# Substitutions in an antibody Fv against a YokE-like PH domain

The target is a YokE-like PH domain-containing protein from Clostridium.

Target sequence: MYFLEDGIFIGNKFIEYIDIRSLDFIEEKNDVFIIKIYYIFLEKDFTVSYKINHDSKSKIEDYINSLSINVNINGE

Starting Fv, with each chain numbered sequentially: VH: QVQLVQSGAEVKKPGASVKVSCKASGYTAILQLIHWVRQAPGQGLEWMGYIILNTGKTKYNEKFKGKATMTSDTSASTAYMELSSLRSDDTAVYYCARPRRLSQPLAYWGQGTTVTVSS VL: DIVMTQSPSTLSASVGDRVTITCKASQSVSKYLAWYQQKPGKAPKLLISDASTLQSGVPSRFSGSGSGTEFTLTISSLQPDDFATYFCQQYYSWPWTFGQGTKLEIK

Predicted starting complex, target first:
């Protein structure tokens, strides 16, 4: 998963920040987090999930807040 | 505080062009997103498109492709919209606006720029 | 394009009345529906986002409801300051589209 100037590259997909409705951080066991990205493309809803470790979570949150994307944080 | 200040009213003849500016201040997000919305006299609102100031990336409502050209000057935090080949039915108030957050509706609006096209 | 249709086009009501304005979408827009108030010579003011989320500084007499294709804006007790034109707007898909507006006239 790569954060580019105007979007997120994940797998073989590029998702523009403008199309992202929200990002949810979901805490799982053992300091593992899942990012759920909810986005709309071509009048359809999509969800993609990506597993991150605890060390990456705060950096990703800080960057996403600088983009003014809606974020839901589960458990903090 | 977020503020959008637009250029002043314009009176033009048919066939001319006009360039409206929108200066943003109080903007702290990495992506500086500006939308353009028009309102013809006594009419509703029409979304024209958006520009991301820092990349120059645009999206146009197909209705306004060929009529409107959006550009930006990131160092001046300013968006521009040029209207070409003006006709009397281009007479409207042109607003710039932005959301509080991406993918959200338009929370901050400029004061509007009246463009009048008359023979 | 998603067509947004408001009703009524014009509404006359008295101070203290409960007023309801309806917005219908030609296809589902989920919850991605906003309401704006516009007074003559002024830019629109965002009142409600996500169908029902009241914006900061907007009086609590304003409320929104609905999802999918049918939405309402309600003013529970009309005040003189509420004389304006009201617009709904979908932001589900591009291009974003507005309703034609409802002019609220206070008797």
């Amino acid at each position: 998963m790569y954060f580019l100037e105007d979007g997120i590259f994940i797998g073989n997909k590029f998702i523009e920040y403008i199309d992202i409705r929200s990002l949810d951080f979901i805490e799982e066991k053992n300091d593992v987090f899942i990012i759920k990205i909810y986005y709309i493309f071509l009048e359809k809803d999509f969800t993609v999930s990506y597993k991150i470790n605890h060390d990456s979570k705060s950096k990703i949150e800080d960057y996403i807040n600088s983009l003014s994307i809606n974020v839901n944080i589960n458990g903090e | 505080q977020v503020q959008l200040v637009q250029s002043g009213a314009e009176v033009k003849k048919p066939g001319a062009s006009v360039k409206v500016s929108c200066k943003a201040s109080g903007y702290t997000a990495i992506l500086q997103l500006i939308h353009w919305v028009r309102q013809a006299p006594g009419q509703g609102l029409e979304w024209m498109g958006y520009i991301i100031l820092n990349t120059g990336k645009t999206k146009y409502n197909e209705k306004f492709k060929g009529k409107a050209t959006m550009t930006s000057d990131t160092s001046a935090s300013t968006a521009y919209m040029e209207l070409s080949s003006l006709r009397s039915d281009d007479t409207a108030v042109y607003y710039c606006a932005r959301p509080r957050r991406l993918s959200q509706p338009l929370a901050y609006w400029g004061q509007g720029t009246t463009v009048t096209v008359s023979s | 394009d998603i067509v947004m249709t408001q009703s009524p086009s014009t509404l006359s009501a008295s101070v203290g009345d409960r007023v309801t304005i309806t917005c219908k979408a030609s296809q589902s827009v989920s919850k991605y529906l906003a309401w704006y108030q516009q007074k003559p010579g002024k830019a629109p003011k965002l009142l409600i986002s996500d169908a029902s989320t009241l914006q900061s500084g907007v009086p609590s007499r304003f409320s929104g409801s609905g999802s999918g294709t049918e939405f309402t804006l309600t003013i529970s007790s009309l005040q003189p300051d509420d004389f304006a034109t009201y617009f709904c707007q979908q932001y589900y898909s591009w291009p974003w589209t507005f309703g034609q507006g409802t002019k609220l006239e206070i008797k």

Every structure and binding change described here is a computational prediction, not an experimental observation.

1. How would light-chain W to K at position 94 change the interaction with the target? The prediction is that binding would stay about the same. W94 rests against target I18 and hydrogen bonds to target D19, whereas lysine leaves I18 and forms a salt bridge with D19. The new charge pair may roughly repay the lost packing. The starting design remains our reference, the best design so far and the one each mutant is made from.

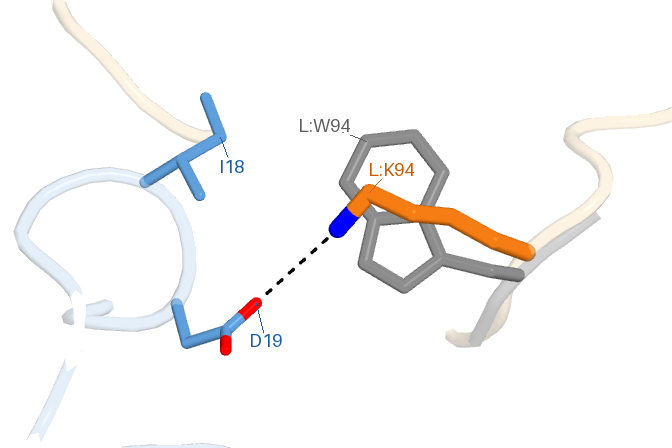
Light-chain W to K at position 94 beside target I18 and D19, with the old side chain gray, the new one orange and target residues blue. These views use one predicted model apiece and draw its polar contacts as dashes; the text counts only contacts that most of the models share.

2. How should a mutant with heavy-chain T to H at position 55 and light-chain Y to R at position 92 rank against the reference? Above it, in predicted binding. Heavy-chain H55 keeps threonine's contact with target E5 and also reaches target D6, hydrogen bonding to it. Light-chain R92 gives up tyrosine's packing against target E43 but turns a hydrogen bond with target D45 into a salt bridge. Both residues plausibly suit their acidic surroundings, though we cannot divide the credit. This mutant becomes the reference.

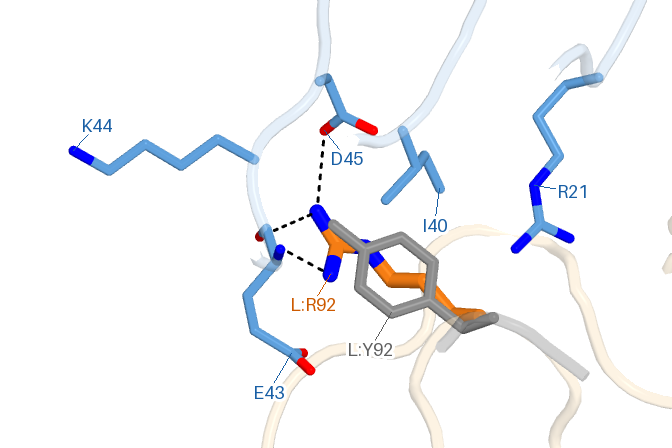
Light-chain Y to R at position 92, with target R21, I40, E43 and D45.

3. Would heavy-chain S to E at position 103 make binding weaker or stronger? Far weaker, the model predicts. S103 lies against target R21 and hydrogen bonds to the backbone of target I20. The mutant cannot be placed reliably on the target, so its contacts are unknown. An acid near an arginine sounds attractive, but glutamate may be too long, or too costly to bury, so close to the target's backbone.

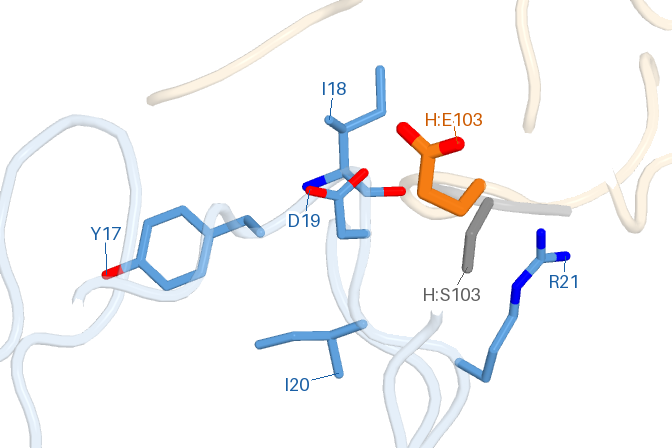
Heavy-chain S to E at position 103, laid onto the reference pose near target I20 and R21.

4. If we introduce heavy-chain Y to L at position 50 and light-chain Y to R at position 32, should the binder improve? No, expect a decline. Heavy-chain L50 still touches target I18, but heavy-chain L33 no longer does. Light-chain R32 stays against target R21 and bonds to its backbone, while losing tyrosine's contact with target I40. Thinner hydrophobic packing or the meeting of two positive charges could be responsible, and neither substitution is kept.

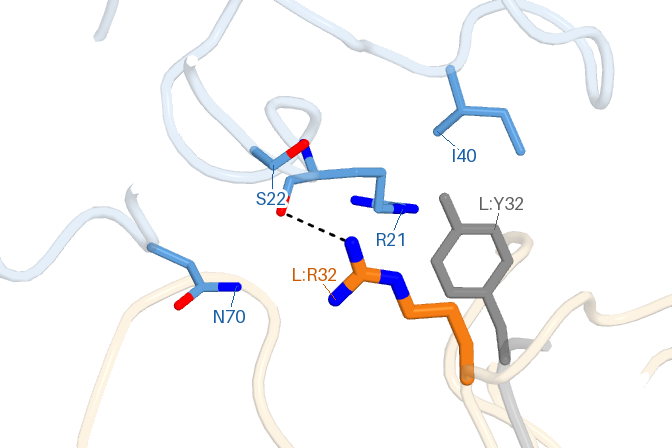
Light-chain Y to R at position 32, with target R21, S22 and I40.

5. Is the combination of heavy-chain K to A at position 57, heavy-chain S to E at position 103 and light-chain Y to F at position 91 affinity-enhancing, affinity-reducing or neutral? Strongly affinity-reducing, as computed. In the reference, heavy-chain K57 forms a salt bridge with target E16, while heavy-chain S103 and the backbone of light-chain Y91 meet target R21. No dependable complex emerges for the mutant. Since E103 alone causes a large decline, we learn little about the other two substitutions.

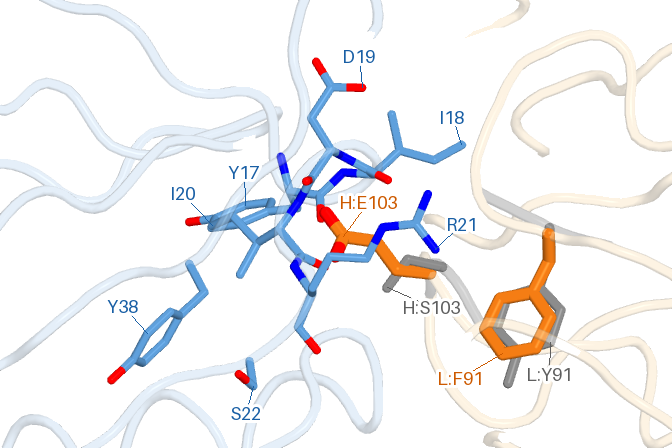
Heavy-chain S to E at position 103 and light-chain Y to F at position 91, laid onto the reference pose near target I20 and R21.

6. Would three heavy-chain substitutions, A to S at position 29, R to K at position 100 and Q to D at position 104, mature affinity? Yes, predicted affinity rises. A29 only grazes target L67 and S68, whereas serine hydrogen bonds to target S68 and the backbone of target S66. Heavy-chain K100 scarcely reaches the target and D104 makes no lasting contact, although heavy-chain R101 gains a hydrogen bond to target N70. The new hydroxyl is the most visible explanation, but it is not tested alone. All three enter the reference.

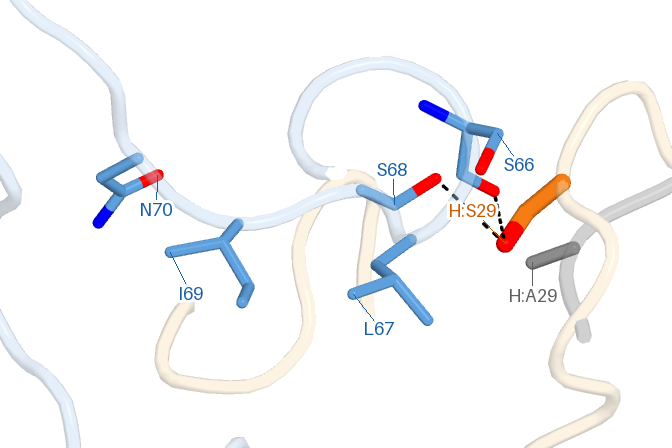
Heavy-chain A to S at position 29, with target S66, L67 and S68.

7. What would light-chain Y to E at position 91 do to the interaction? It is predicted to weaken it greatly. Y91 hydrogen bonds to target R21 through its backbone, so its side chain might look dispensable. Yet the mutant finds no trustworthy binding position. Perhaps the ring supports the surrounding loops in a way that a charged side chain cannot.

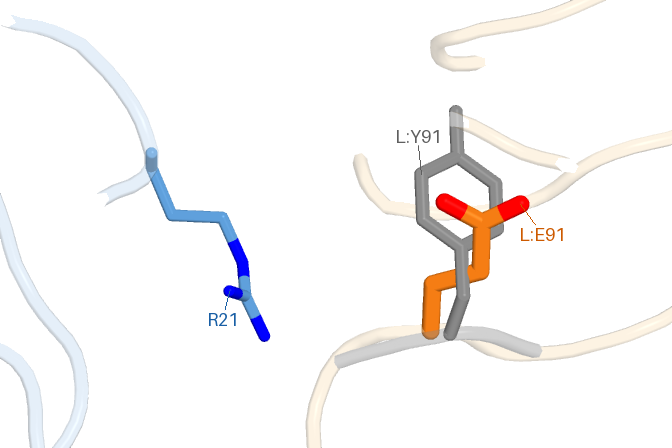
Light-chain Y to E at position 91, with target R21.

8. Where should heavy-chain S to A at position 103 rank against the reference? About level with it in modelled binding. Alanine loses the hydrogen bond to the backbone of target I20 but still sits against target R21. Set beside the glutamate mutant, this suggests that being small and uncharged matters more here than having a hydroxyl. The reference keeps its serine.

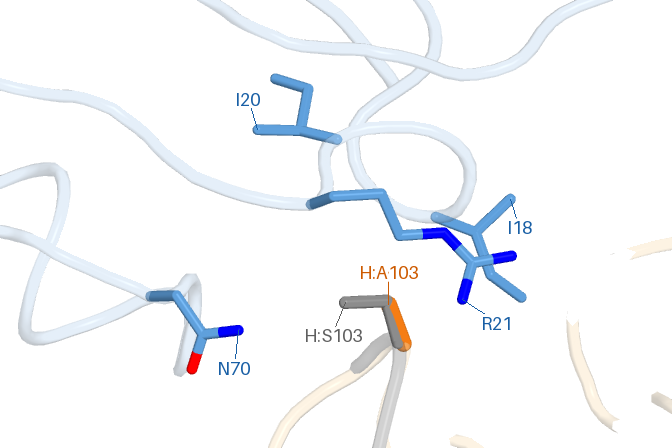
Heavy-chain S to A at position 103, with target I18, I20 and R21.

9. Would a mutant with heavy-chain S to L at position 29 bind more weakly than the reference, or more strongly? More weakly, by prediction. Leucine leans on target S68 but cannot make serine's hydrogen bonds to that residue and to the backbone of target S66. This spot, where a target helix gives way to a loop, seems to reward a polar partner over hydrophobic bulk.

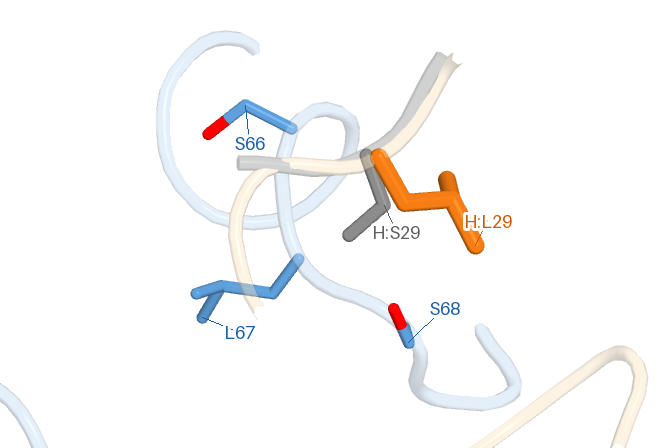
Heavy-chain S to L at position 29, with target S66, L67 and S68.

10. Should we expect heavy-chain L to Y at position 102 to improve the binder? No, expect a steep decline. L102 nestles against target Y17 while its backbone hydrogen bonds to the backbone of target S68. With tyrosine, the model settles on no convincing arrangement. A backbone pairing holds two chains close, so the larger ring may have nowhere to go.

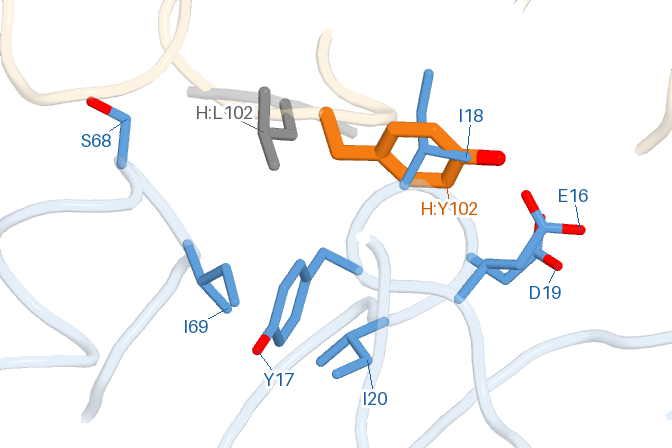
Heavy-chain L to Y at position 102, laid onto the reference pose near target Y17 and S68.

11. How would you classify heavy-chain S to A at position 29 together with heavy-chain R to Y at position 101? As affinity-reducing, in the model. A29 only brushes target S66 and S68, where serine makes hydrogen bonds. Y101 spreads over target S68, I69 and N70 but lacks arginine's hydrogen bond to N70. The extra packing apparently fails to cover the polar losses, though either substitution could dominate.

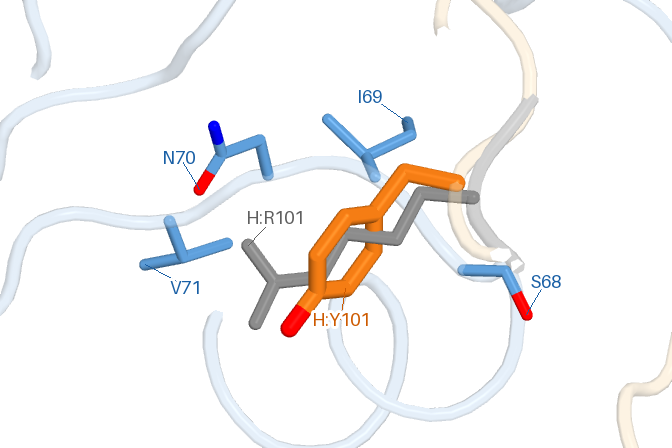
Heavy-chain R to Y at position 101, with target S68, I69 and N70.

12. Would heavy-chain S to F at position 29 with heavy-chain Y to M at position 50 count as affinity maturation? No, computed affinity erodes. F29 covers target S66 and S68 without hydrogen bonding to them. M50 keeps contact with target I18, but heavy-chain L33 loses it, and heavy-chain I30 parts from target L67. This fits a preference for serine at position 29, although the methionine may contribute too.

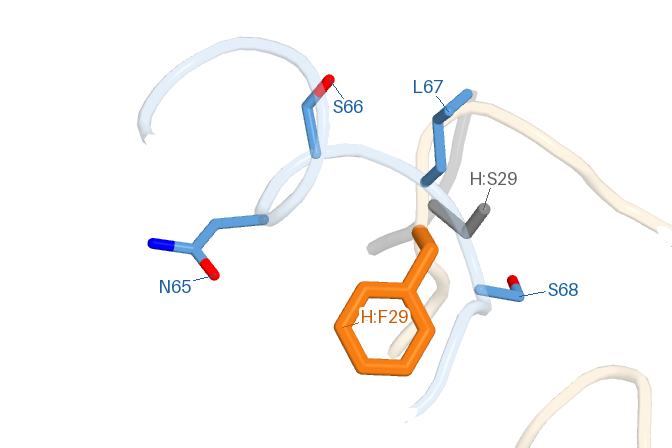
Heavy-chain S to F at position 29, with target S66, L67 and S68.

13. How would heavy-chain R to K at position 101 change the interaction? It is predicted to strengthen it. Lysine keeps the positive charge and lies against target S68 and N70 as arginine does, but without the hydrogen bond to N70. These contacts do not explain the gain. They do caution us against blaming the Y101 mutant's decline on that same missing bond. K101 joins the reference.

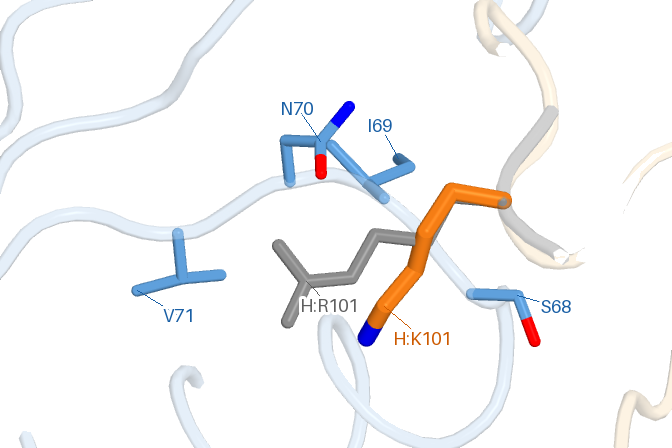
Heavy-chain R to K at position 101, with target S68, I69 and N70.

14. How should heavy-chain N to S at position 54 with light-chain W to R at position 94 rank? Below the reference, in predicted binding. Neither residue at heavy-chain position 54 engages the target consistently. Light-chain R94 trades tryptophan's packing against target I18 for a salt bridge with target D19. Lysine makes a similar trade without penalty in the starting design, so the cost may lie in arginine's shape, the accompanying serine or the changed background.

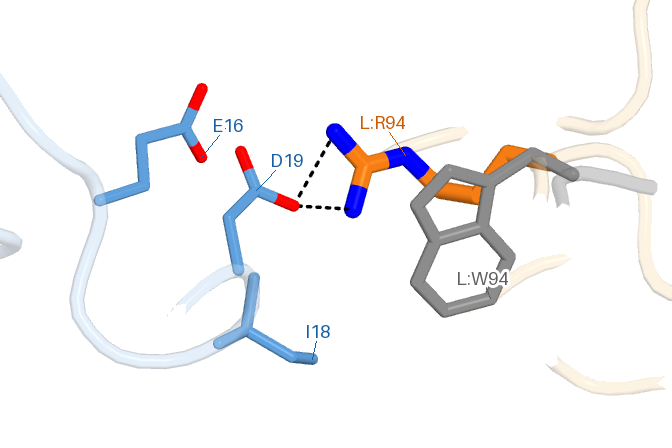
Light-chain W to R at position 94, with target E16, I18 and D19.

15. Would heavy-chain I to V at position 52 with heavy-chain H to K at position 55 give weaker or stronger binding? Weaker is the prediction. Position 52 has no persistent target contact with either side chain. K55 touches target E5, as histidine does, and adds a salt bridge to it, so the contacts leave the decline unexplained. An exposed charge pair may be worth little, or valine may support the loop less well.

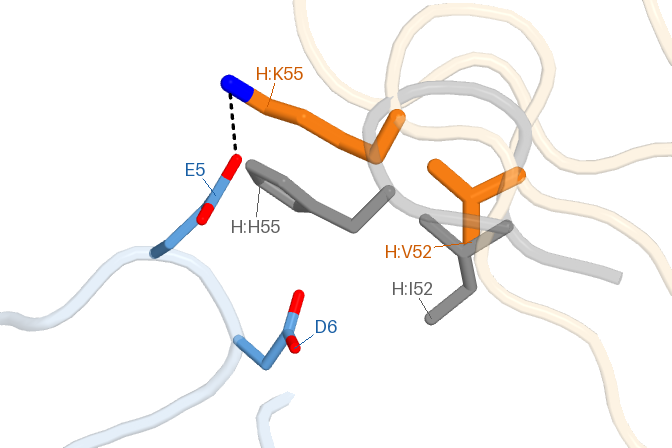
Heavy-chain H to K at position 55 and I to V at position 52, with target E5 and D6.

16. If we introduce heavy-chain H to T at position 55 and heavy-chain K to Q at position 101, should the binder improve? No, expect a large decline. H55 meets target E5 and K101 meets target S68 and N70, but T55 only skims target F14, and Q101 faintly touches target M1, Y2, Y50 and S56. Heavy-chain I30 also leaves target Y63 and S66. Such different neighbours suggest that the whole binder has shifted, and we cannot assign that to either substitution alone.

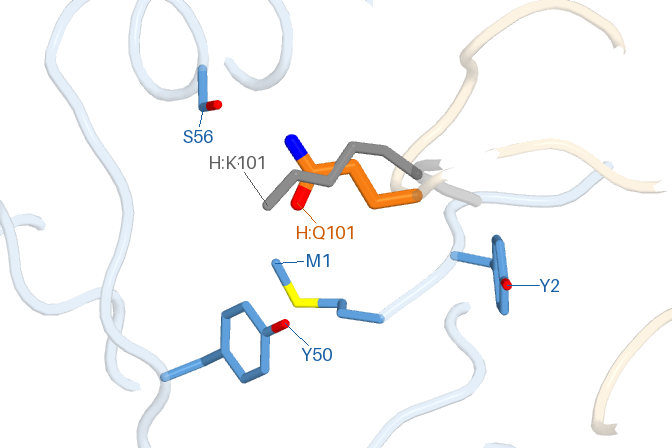
Heavy-chain K to Q at position 101, with the reference binder laid onto the mutant's pose near target M1, Y2, Y50 and S56.

17. In the present reference, is light-chain Y to E at position 91 affinity-enhancing, affinity-reducing or neutral? Once again it is predicted to be strongly affinity-reducing. This time we can inspect the complex, and the backbone hydrogen bond to target R21 survives. Heavy-chain S103 loses a hydrogen bond to target N70, while light-chain R92 gains contact with target E43. These modest changes hardly account for so large a drop, leaving a structural role for the tyrosine plausible.

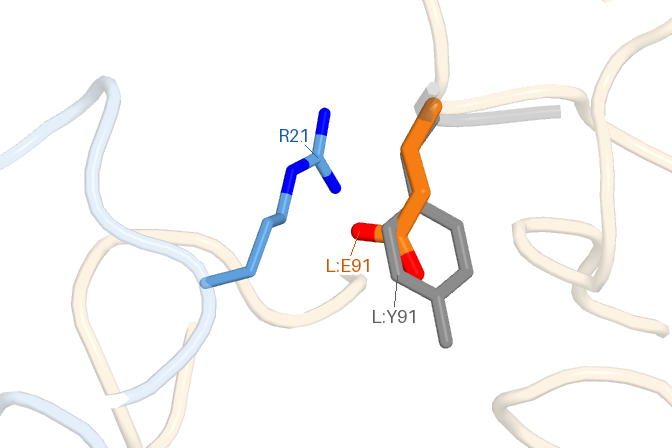
Light-chain Y to E at position 91, beside target R21.

18. Would light-chain Y to L at position 32 be an affinity-maturing change? No, modelled affinity falls. Tyrosine spans target R21 and I40, whereas leucine reaches only R21. The backbones of light-chain Y91 and R92 also lose their hydrogen bonds to target R21. Both replacements tried at position 32 forfeit target I40, so the ring probably supplies useful reach and may help hold the target's arginine in place. The reference stands.

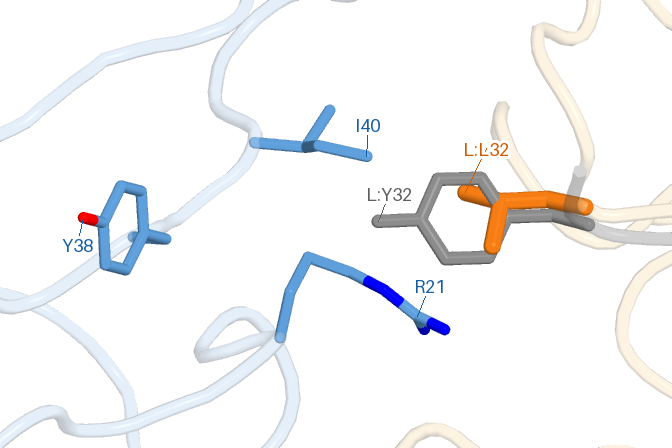
Light-chain Y to L at position 32, with target R21, Y38 and I40.

The best design overall is mutant 13, predicted to bind far better than the start, with moderate confidence in its modelled interface. It carries the new heavy-chain residues S29, H55, K100, K101 and D104, along with light-chain R92.

Final sequence: VH: QVQLVQSGAEVKKPGASVKVSCKASGYTSILQLIHWVRQAPGQGLEWMGYIILNHGKTKYNEKFKGKATMTSDTSASTAYMELSSLRSDDTAVYYCARPKKLSDPLAYWGQGTTVTVSS VL: DIVMTQSPSTLSASVGDRVTITCKASQSVSKYLAWYQQKPGKAPKLLISDASTLQSGVPSRFSGSGSGTEFTLTISSLQPDDFATYFCQQYRSWPWTFGQGTKLEIK

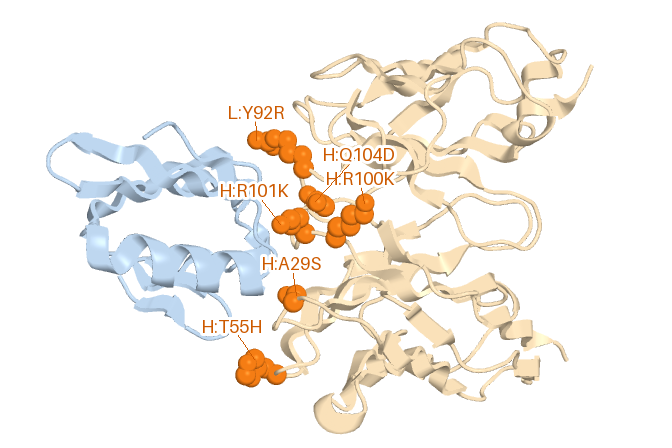
The whole final complex, with the target pale blue, the binder pale orange and side chains that differ from the start as orange spheres.

So what does this target want from a binder? Along target S66 to N70, the predictions favor a small hydrogen-bonding serine at heavy-chain position 29, lysine at 101 and leucine at 102, with heavy-chain I30 and L31 lying against target L67. Around target R21, they favor a small, uncharged residue at heavy-chain position 103 and tyrosines at light-chain positions 32 and 91.

Target I18 is covered by heavy-chain L33 and Y50 and light-chain W94, although lysine is tolerated at that last position in the starting design. For the acidic patches, the predictions favor heavy-chain H55 near target E5 and light-chain R92 at target D45, which improve the design as a pair, while heavy-chain K57 pairs with target D6.

The predictions argue most firmly against glutamate at heavy-chain position 103 or light-chain position 91, tyrosine at heavy-chain position 102, and the pairing of heavy-chain T55 with Q101. They also disfavor hydrophobic bulk at heavy-chain position 29 and removing the ring at light-chain position 32. A nearby opposite charge is not reason enough for a substitution, since several mutants gain a salt bridge with no gain in predicted binding.